# Editing an antibody against a Tremblaya ferredoxin

The target is ferredoxin from Tremblaya princeps: MAHIVTEGCINCKYTCCVSVCPTDCFREGPNFLAIDQSECVDCSMCARECPAGAVHPESAAPIGSCHFARINMELAMLWPAVRARRDRLRCADRWRSVRRKLHLLRI

The starting antibody Fv is: VH: EVQLVESGGGLVQPGGSLRLSCAASGFTSSNGFMHWVRQAPGKGLEWVAYINLKRGRTYYADSVKGRFTISADTSKNTAYLQMNSLRAEDTAVYYCARGSPSPSIPKSEWLGPHYWGQGTLVTVSS VL: DIQMTQSPSSLSASVGDRVTITCRASQSVENRLAWYQQKPGKAPKLLIYSASTLQSGVPSRFSGSRSGTDFTLTISSLQPEDFATYYCQQDSLHPLTFGQGTKVEIK

Folding the sequences together gives this model.
Amino acid sequence: MAHIVTEGCINCKYTCCVSVCPTDCFREGPNFLAIDQSECVDCSMCARECPAGAVHPESAAPIGSCHFARINMELAMLWPAVRARRDRLRCADRWRSVRRKLHLLRI
Amino acid sequence: EVQLVESGGGLVQPGGSLRLSCAASGFTSSNGFMHWVRQAPGKGLEWVAYINLKRGRTYYADSVKGRFTISADTSKNTAYLQMNSLRAEDTAVYYCARGSPSPSIPKSEWLGPHYWGQGTLVTVSS
Amino acid sequence: DIQMTQSPSSLSASVGDRVTITCRASQSVENRLAWYQQKPGKAPKLLIYSASTLQSGVPSRFSGSRSGTDFTLTISSLQPEDFATYYCQQDSLHPLTFGQGTKVEIK
């Protein structure tokens, strides 16, 4: 199993998780981070760092998040690797608790 | 048979430098995580650093950050620990240890070291 | 940082005794806890990973368990070759940390 990034990351992109990933498995989109699950070693370090609580083991992902495993897999094939922390998105703090954000995901 | 062999230990004055080497052999994958772990005489184990051999990502203990640099040359199957600005409290046996991809071990356990060398002694003394 | 606190610091036991060693994490490490055995003048040897999974080649008299942040290594029937110092280690959070060790001596 690997970790996945779920809905909480959309429009937040705090990127604290990037700095602790031992395999640099995060991939960066316009308003979301995806995990390349083939590179992930399931160490859980990234989950501790996410202010939005958006990163989970696939087996323990929140109810209603099961489709994010596929979303991570697909987006990780499209998006470039990110190895260093970035500034969060401008409105991240407003969005961190907002639910039902999937329609806002930008490719 | 997998093997890790440390070298480069010795006596050095405070403020000096040493470079430790860890030669790996017998591993089926050049990927994995190489760690340095030290043990001061009569004391417990202290994790020092690791490097992801595939990606080059490194992490250090706070006690050595800024003074020690871990690196690897995968073409030689060797990891290194460059130790600068050495202090008396750096006196220890330095072990290299490796976490390696394996079909018999879950992916979640590849980070932690499963294989250890015999260690090399570093003494920092006037 | 996660502090790992072992108890006892040392113990004496007879061959055949049941021995337990505990390790407490200062915060959750989930199951990311390993146990190592170190004999005098030798490198550490991995006994248990993932809190309770026995490493290949380790005798079945060794076992590990977890209750929250408390971890226990048990030797069900102590043998002469089990005279050693035992360490727990977490790899849930950087920096990786070891417990201070428990020395097992034979009476």

Every structure and binding outcome here is computed rather than measured. Numbering runs sequentially along each chain, with H: marking the antibody's heavy chain, L: its light chain, and no prefix the target.

1. Is the H:R55S plus H:G56D mutant better, worse or tied with its parent, the starting design? Far worse, by prediction. In the parent's CDR-H2 loop, H:R55 forms a salt bridge with E39 and a backbone hydrogen bond to R83, while H:G56 just grazes R83. The mutant cannot be placed reliably on the target. Removing a positive charge and adding a negative one near acidic E39 may be the trouble, though either edit could be responsible.

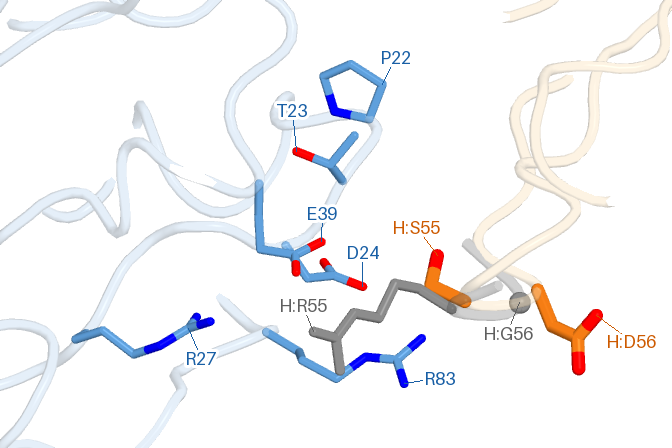
H:R55S and H:G56D near target D24, R27, E39 and R83, with old side chains gray, new ones orange and target residues blue. Dashes in these pictures mark polar contacts in a single prediction; the text counts only contacts that most of the models share.

2. Is H:G56Q bad news for binding? No, the predicted effect is about neutral. Glutamine only brushes R83, as glycine does. Nearby, H:N52 gives up a hydrogen bond to the P22 backbone, H:R57 gains one to the S19 backbone, and H:N52 and H:R55 settle against T23. The position seems to have room for a side chain, but the parent stays.

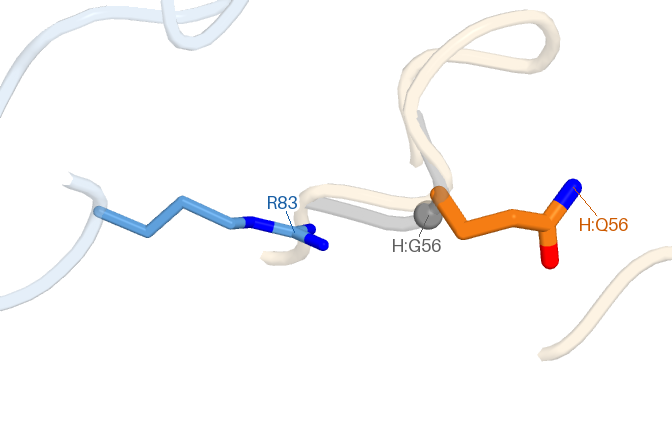
H:G56Q beside target R83.

3. What does H:S108G do to binding? It is predicted to impair it. This CDR-H3 serine rests against D42, whereas glycine only skims V41, and L:L93 also loses its contact with R48. Glycine offers less surface and more backbone freedom, either of which could loosen the loop's fit.

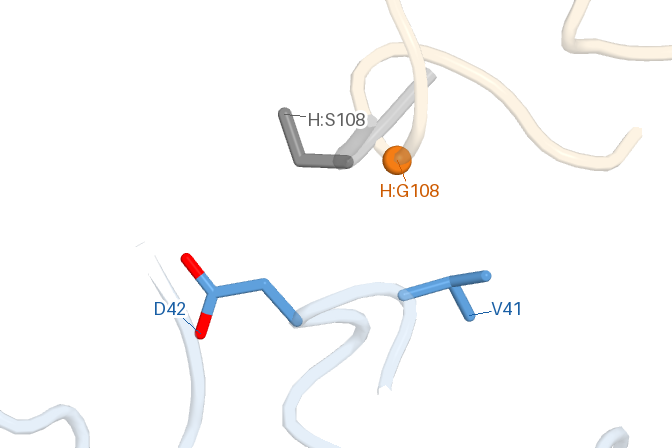
H:S108G with target V41 and D42.

4. Is the L:L96T mutant at least as good as the parent? No, it falls short in the prediction. The CDR-L3 leucine lightly touches M45, and the smaller, more polar threonine has no lasting contact with the target. New hydrogen bonds appear from H:R57 to the S19 backbone and between the backbones of H:S108 and V41, so the contacts do not readily explain the decline.

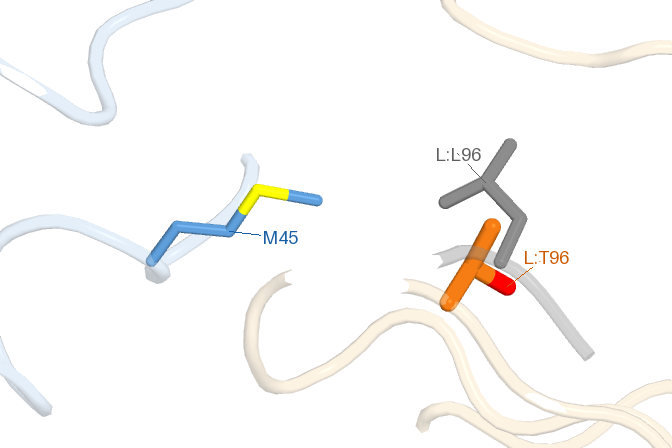
L:L96T near target M45.

5. Better, worse or a tie for H:G56Y with L:S92R? Better, as modelled, and both edits carry into the new parent. In CDR-L3, L:S92 hydrogen-bonds to the helix residue R48. Arginine instead bonds to the S44 backbone and lies against S44 and R48, despite sharing a charge with the latter. H:Y56 makes no steady target contact. Elsewhere, H:R57 gains the S19 backbone bond, while the H:N52 bond to P22 and the L:L93 contact with R48 disappear. The arginine's reach is the likelier source of the gain, but neither edit is tested alone.

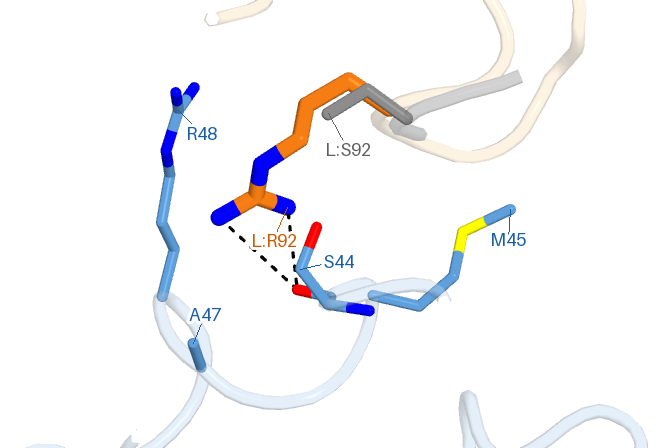
L:S92R among target S44, M45, A47 and R48.

6. Does pairing H:R55L with L:S28N spell trouble? Yes, predicted binding suffers badly, and the model finds no convincing way to dock the mutant. In this parent, H:R55 leans on T23 near the like-charged R27, and L:S28 in CDR-L1 hydrogen-bonds to R48 through its backbone. Leucine removes a charge near R27, but may suit these polar surroundings poorly. As in the first mutant, a second edit obscures the cost of losing the arginine.

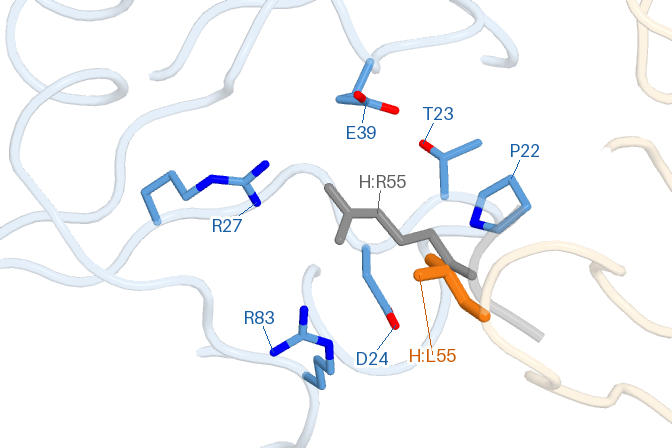
H:R55L near target T23, D24, R27, E39 and R83.

7. What do L:R32E and L:L96P do to binding? They impair it severely in the model, leaving the complex uncertain. In CDR-L1, L:R32 lies against C43 and hydrogen-bonds to its backbone, while L:L96 skims M45. Glutamate cannot donate a hydrogen bond as arginine does, and it brings negative charge toward D42. Proline may also distort CDR-L3, so the blame cannot be divided.

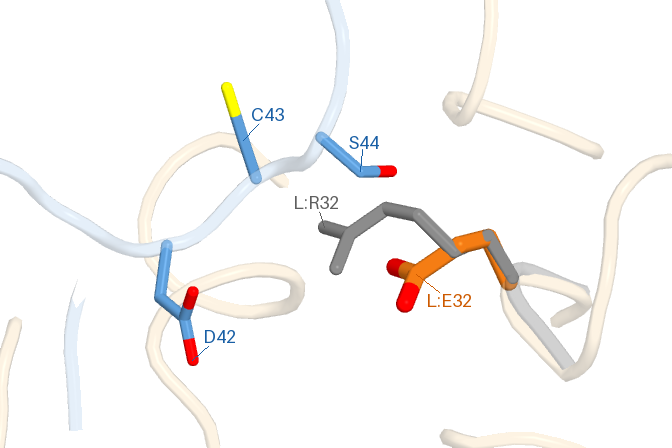
L:R32E laid onto the parent's pose, with target D42, C43 and S44.

8. Does L:R92K at least match the parent? No, it is predicted to bind less well. Lysine keeps the hydrogen bond to the S44 backbone and adds one to the S44 side chain, but loses arginine's snug fit against S44 and R48. Even with L:L93 back against R48, the mutant trails. This suggests that arginine's broad, flat guanidinium group offers something that positive charge alone does not.

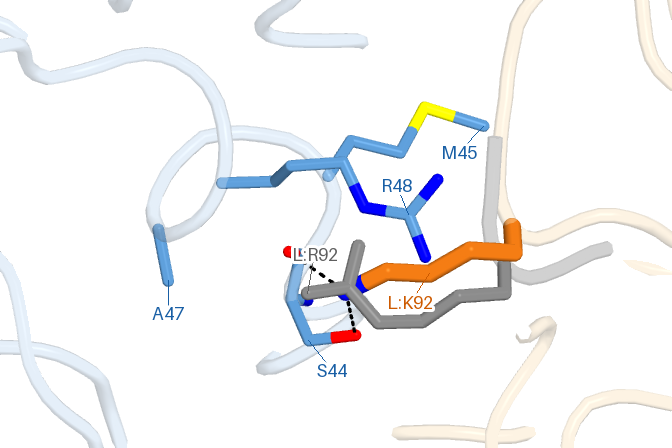
L:R92K with target S44, M45, A47 and R48.

9. Is L:H94T better, worse or a tie? Much worse, the prediction says, with no dependable binding arrangement. The CDR-L3 histidine sits against V20 in a target helix and M45 in a loop. Threonine is probably too short to span these hydrophobic side chains as a ring can. Since this is a single edit, it marks the position as sensitive.

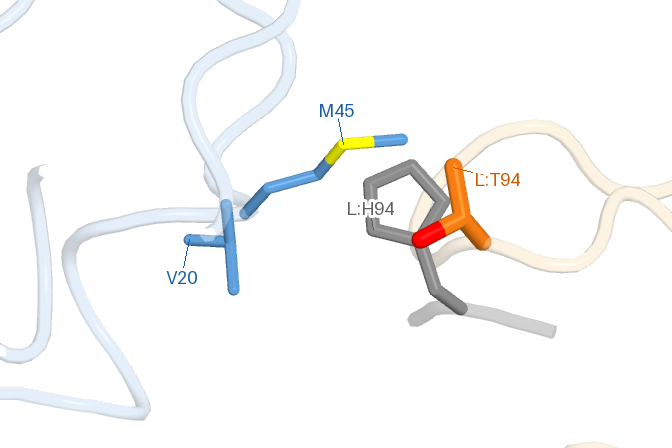
L:H94T beside target V20 and M45.

10. Is H:Y50W with H:K107H bad news? Yes, predicted binding drops sharply and the mutant's placement is unclear. H:Y50 in CDR-H2 rests on P22. H:K107 in CDR-H3 lies along V41 and hydrogen-bonds to the backbones of M1, Q37 and C40. Histidine, shorter and mostly neutral, is unlikely to reproduce that network, though the bulkier tryptophan could also crowd P22.

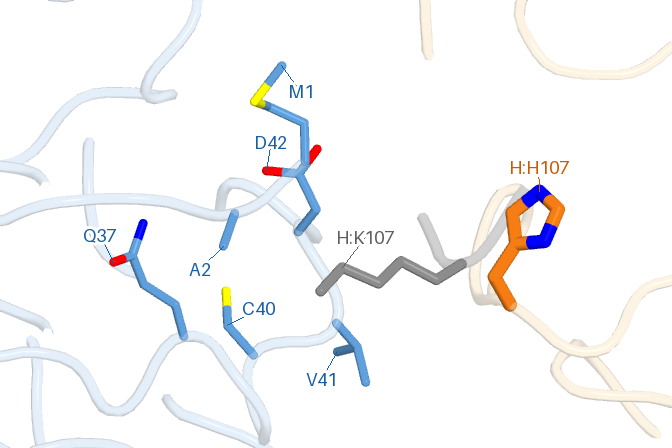
H:K107H among target M1, Q37, C40, V41 and D42.

11. How do H:K107R and H:L111A affect binding? They are expected to weaken it greatly, and no trustworthy complex emerges. Arginine keeps the charge, but its wider tip may not fit where lysine's compact amine meets the M1, Q37 and C40 backbones. H:L111 only grazes M45, yet shortening it could change how CDR-H3 is supported, so lysine's role is not isolated.

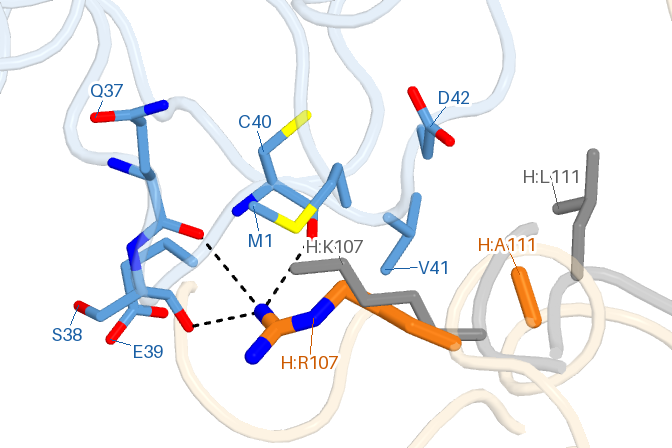
H:K107R and H:L111A with target M1, Q37, E39, C40 and V41.

12. Does the H:K107F plus L:D91L mutant hold level with the parent? No, it falls far short by prediction, without a reliable docking position. Phenylalanine's ring cannot supply any of lysine's hydrogen bonds. L:D91 has only marginal contact with M45, but making it hydrophobic might disturb CDR-L3. Replacing H:K107 again accompanies a large drop, again alongside another edit.

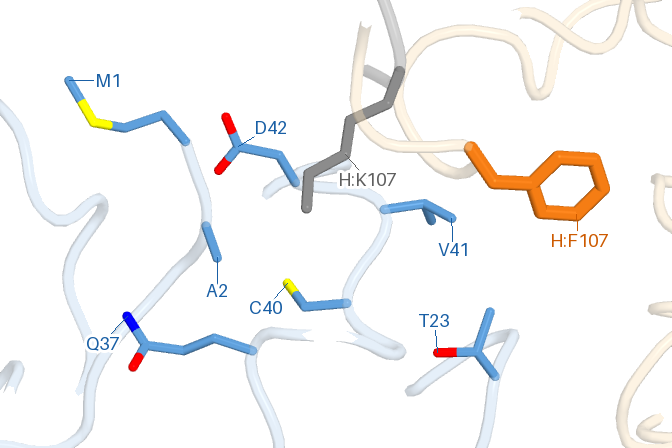
H:K107F overlaid on the parent's pose, near target M1, Q37, C40 and V41.

13. Better, worse or a tie for L:L93F with L:H94D? Far worse in the model, which cannot settle on a bound position. L:L93 touches M45 and R48 only lightly, while L:H94 fits against V20 and M45. A short, charged aspartate is a poor partner for those greasy side chains, consistent with the threonine result. The phenylalanine's share is unknown.

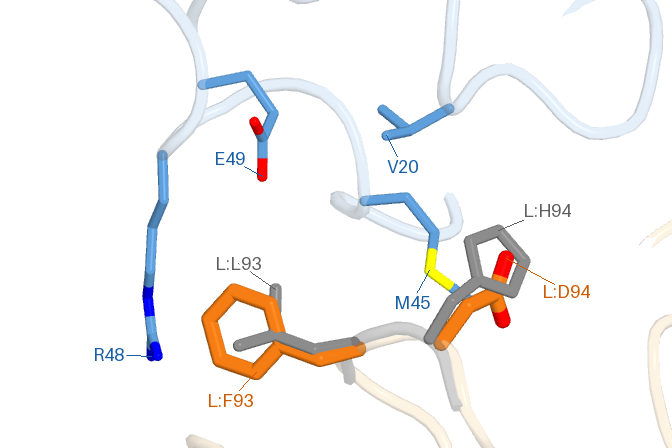
L:L93F and L:H94D laid onto the parent's pose, with target V20, M45, R48 and E49.

14. Do L:E30Y and L:R92L hurt binding? Yes, the predicted loss is large, and the binding geometry becomes uncertain. In the parent, L:E30 in CDR-L1 forms a salt bridge with R48, and L:R92 lies against R48 while bonding to the S44 backbone. Tyrosine lacks the charge for the bridge, and leucine's side chain cannot hydrogen-bond. Either loss could undo the hold on this patch.

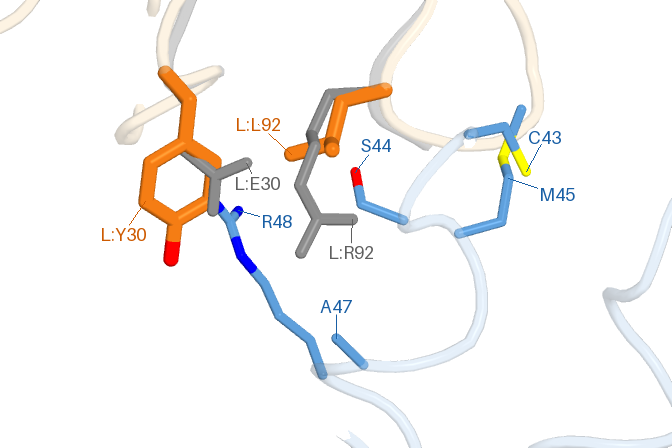
L:E30Y and L:R92L overlaid on the parent's pose, near target C43, S44, M45 and R48.

15. What does L:H94W do to binding? It is predicted to improve it, and the edit is kept. Tryptophan retains histidine's contacts with V20 and M45, extends to P22 and hydrogen-bonds to the V20 backbone. Around P22, H:Y50 gains a backbone hydrogen bond and H:L111 moves into contact as H:F33 moves off. The larger ring seems to fill this hydrophobic patch more fully while still offering a hydrogen-bond donor.

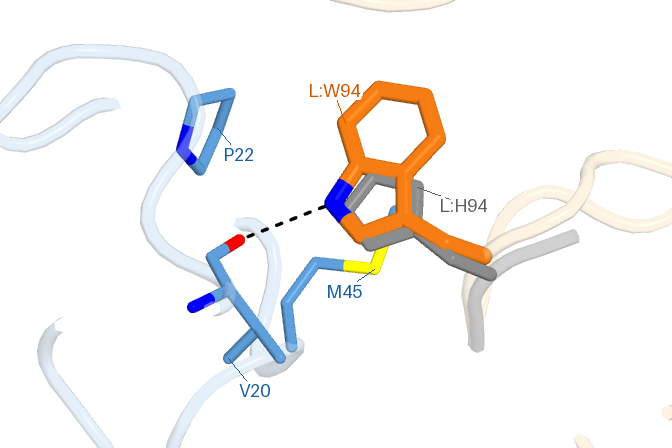
L:H94W with target V20, P22 and M45.

The best design overall carries H:G56Y, L:S92R and L:H94W, and is predicted to bind better than the start, with a confidently modelled interface: VH: EVQLVESGGGLVQPGGSLRLSCAASGFTSSNGFMHWVRQAPGKGLEWVAYINLKRYRTYYADSVKGRFTISADTSKNTAYLQMNSLRAEDTAVYYCARGSPSPSIPKSEWLGPHYWGQGTLVTVSS VL: DIQMTQSPSSLSASVGDRVTITCRASQSVENRLAWYQQKPGKAPKLLIYSASTLQSGVPSRFSGSRSGTDFTLTISSLQPEDFATYYCQQDRLWPLTFGQGTKVEIK

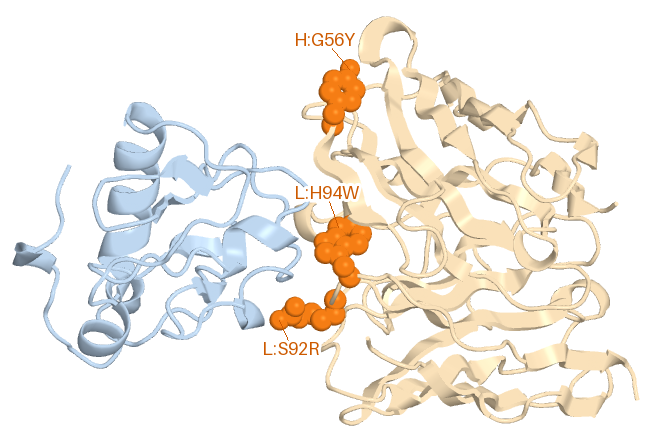
The final complex, with the target pale blue, the antibody pale orange and the side chains that differ from the start as orange spheres.

So what does this ferredoxin want from a binder? The predictions favor a large aromatic ring with a hydrogen-bond donor at L:94, covering V20, P22 and M45. They favor arginine over lysine at L:92, against S44 and R48, and retaining H:S108 and L:L96. H:56 appears tolerant of glutamine and tyrosine.

Much of the remaining modelled interface consists of hydrogen bonds to the target's backbone, from H:K107 (M1, Q37, C40), H:R57 (V18, S19, R83), H:Y59 (S19 to C21), H:Y50 (P22) and L:R32 (C43). Complementary charges complete it, with H:K54 and H:R55 meeting E39, H:R57 meeting D24, and L:E30 meeting R48. Of these, H:K54, H:R57 and H:Y59 are never edited and the rest change only in pairs, so their individual importance is inferred.

The predictions argue against short polar or acidic side chains at L:94, glycine at H:108 and threonine at L:96. More tentatively, they discourage replacing H:R55, L:R32 or H:K107, even when the substitute at H:107 keeps the positive charge.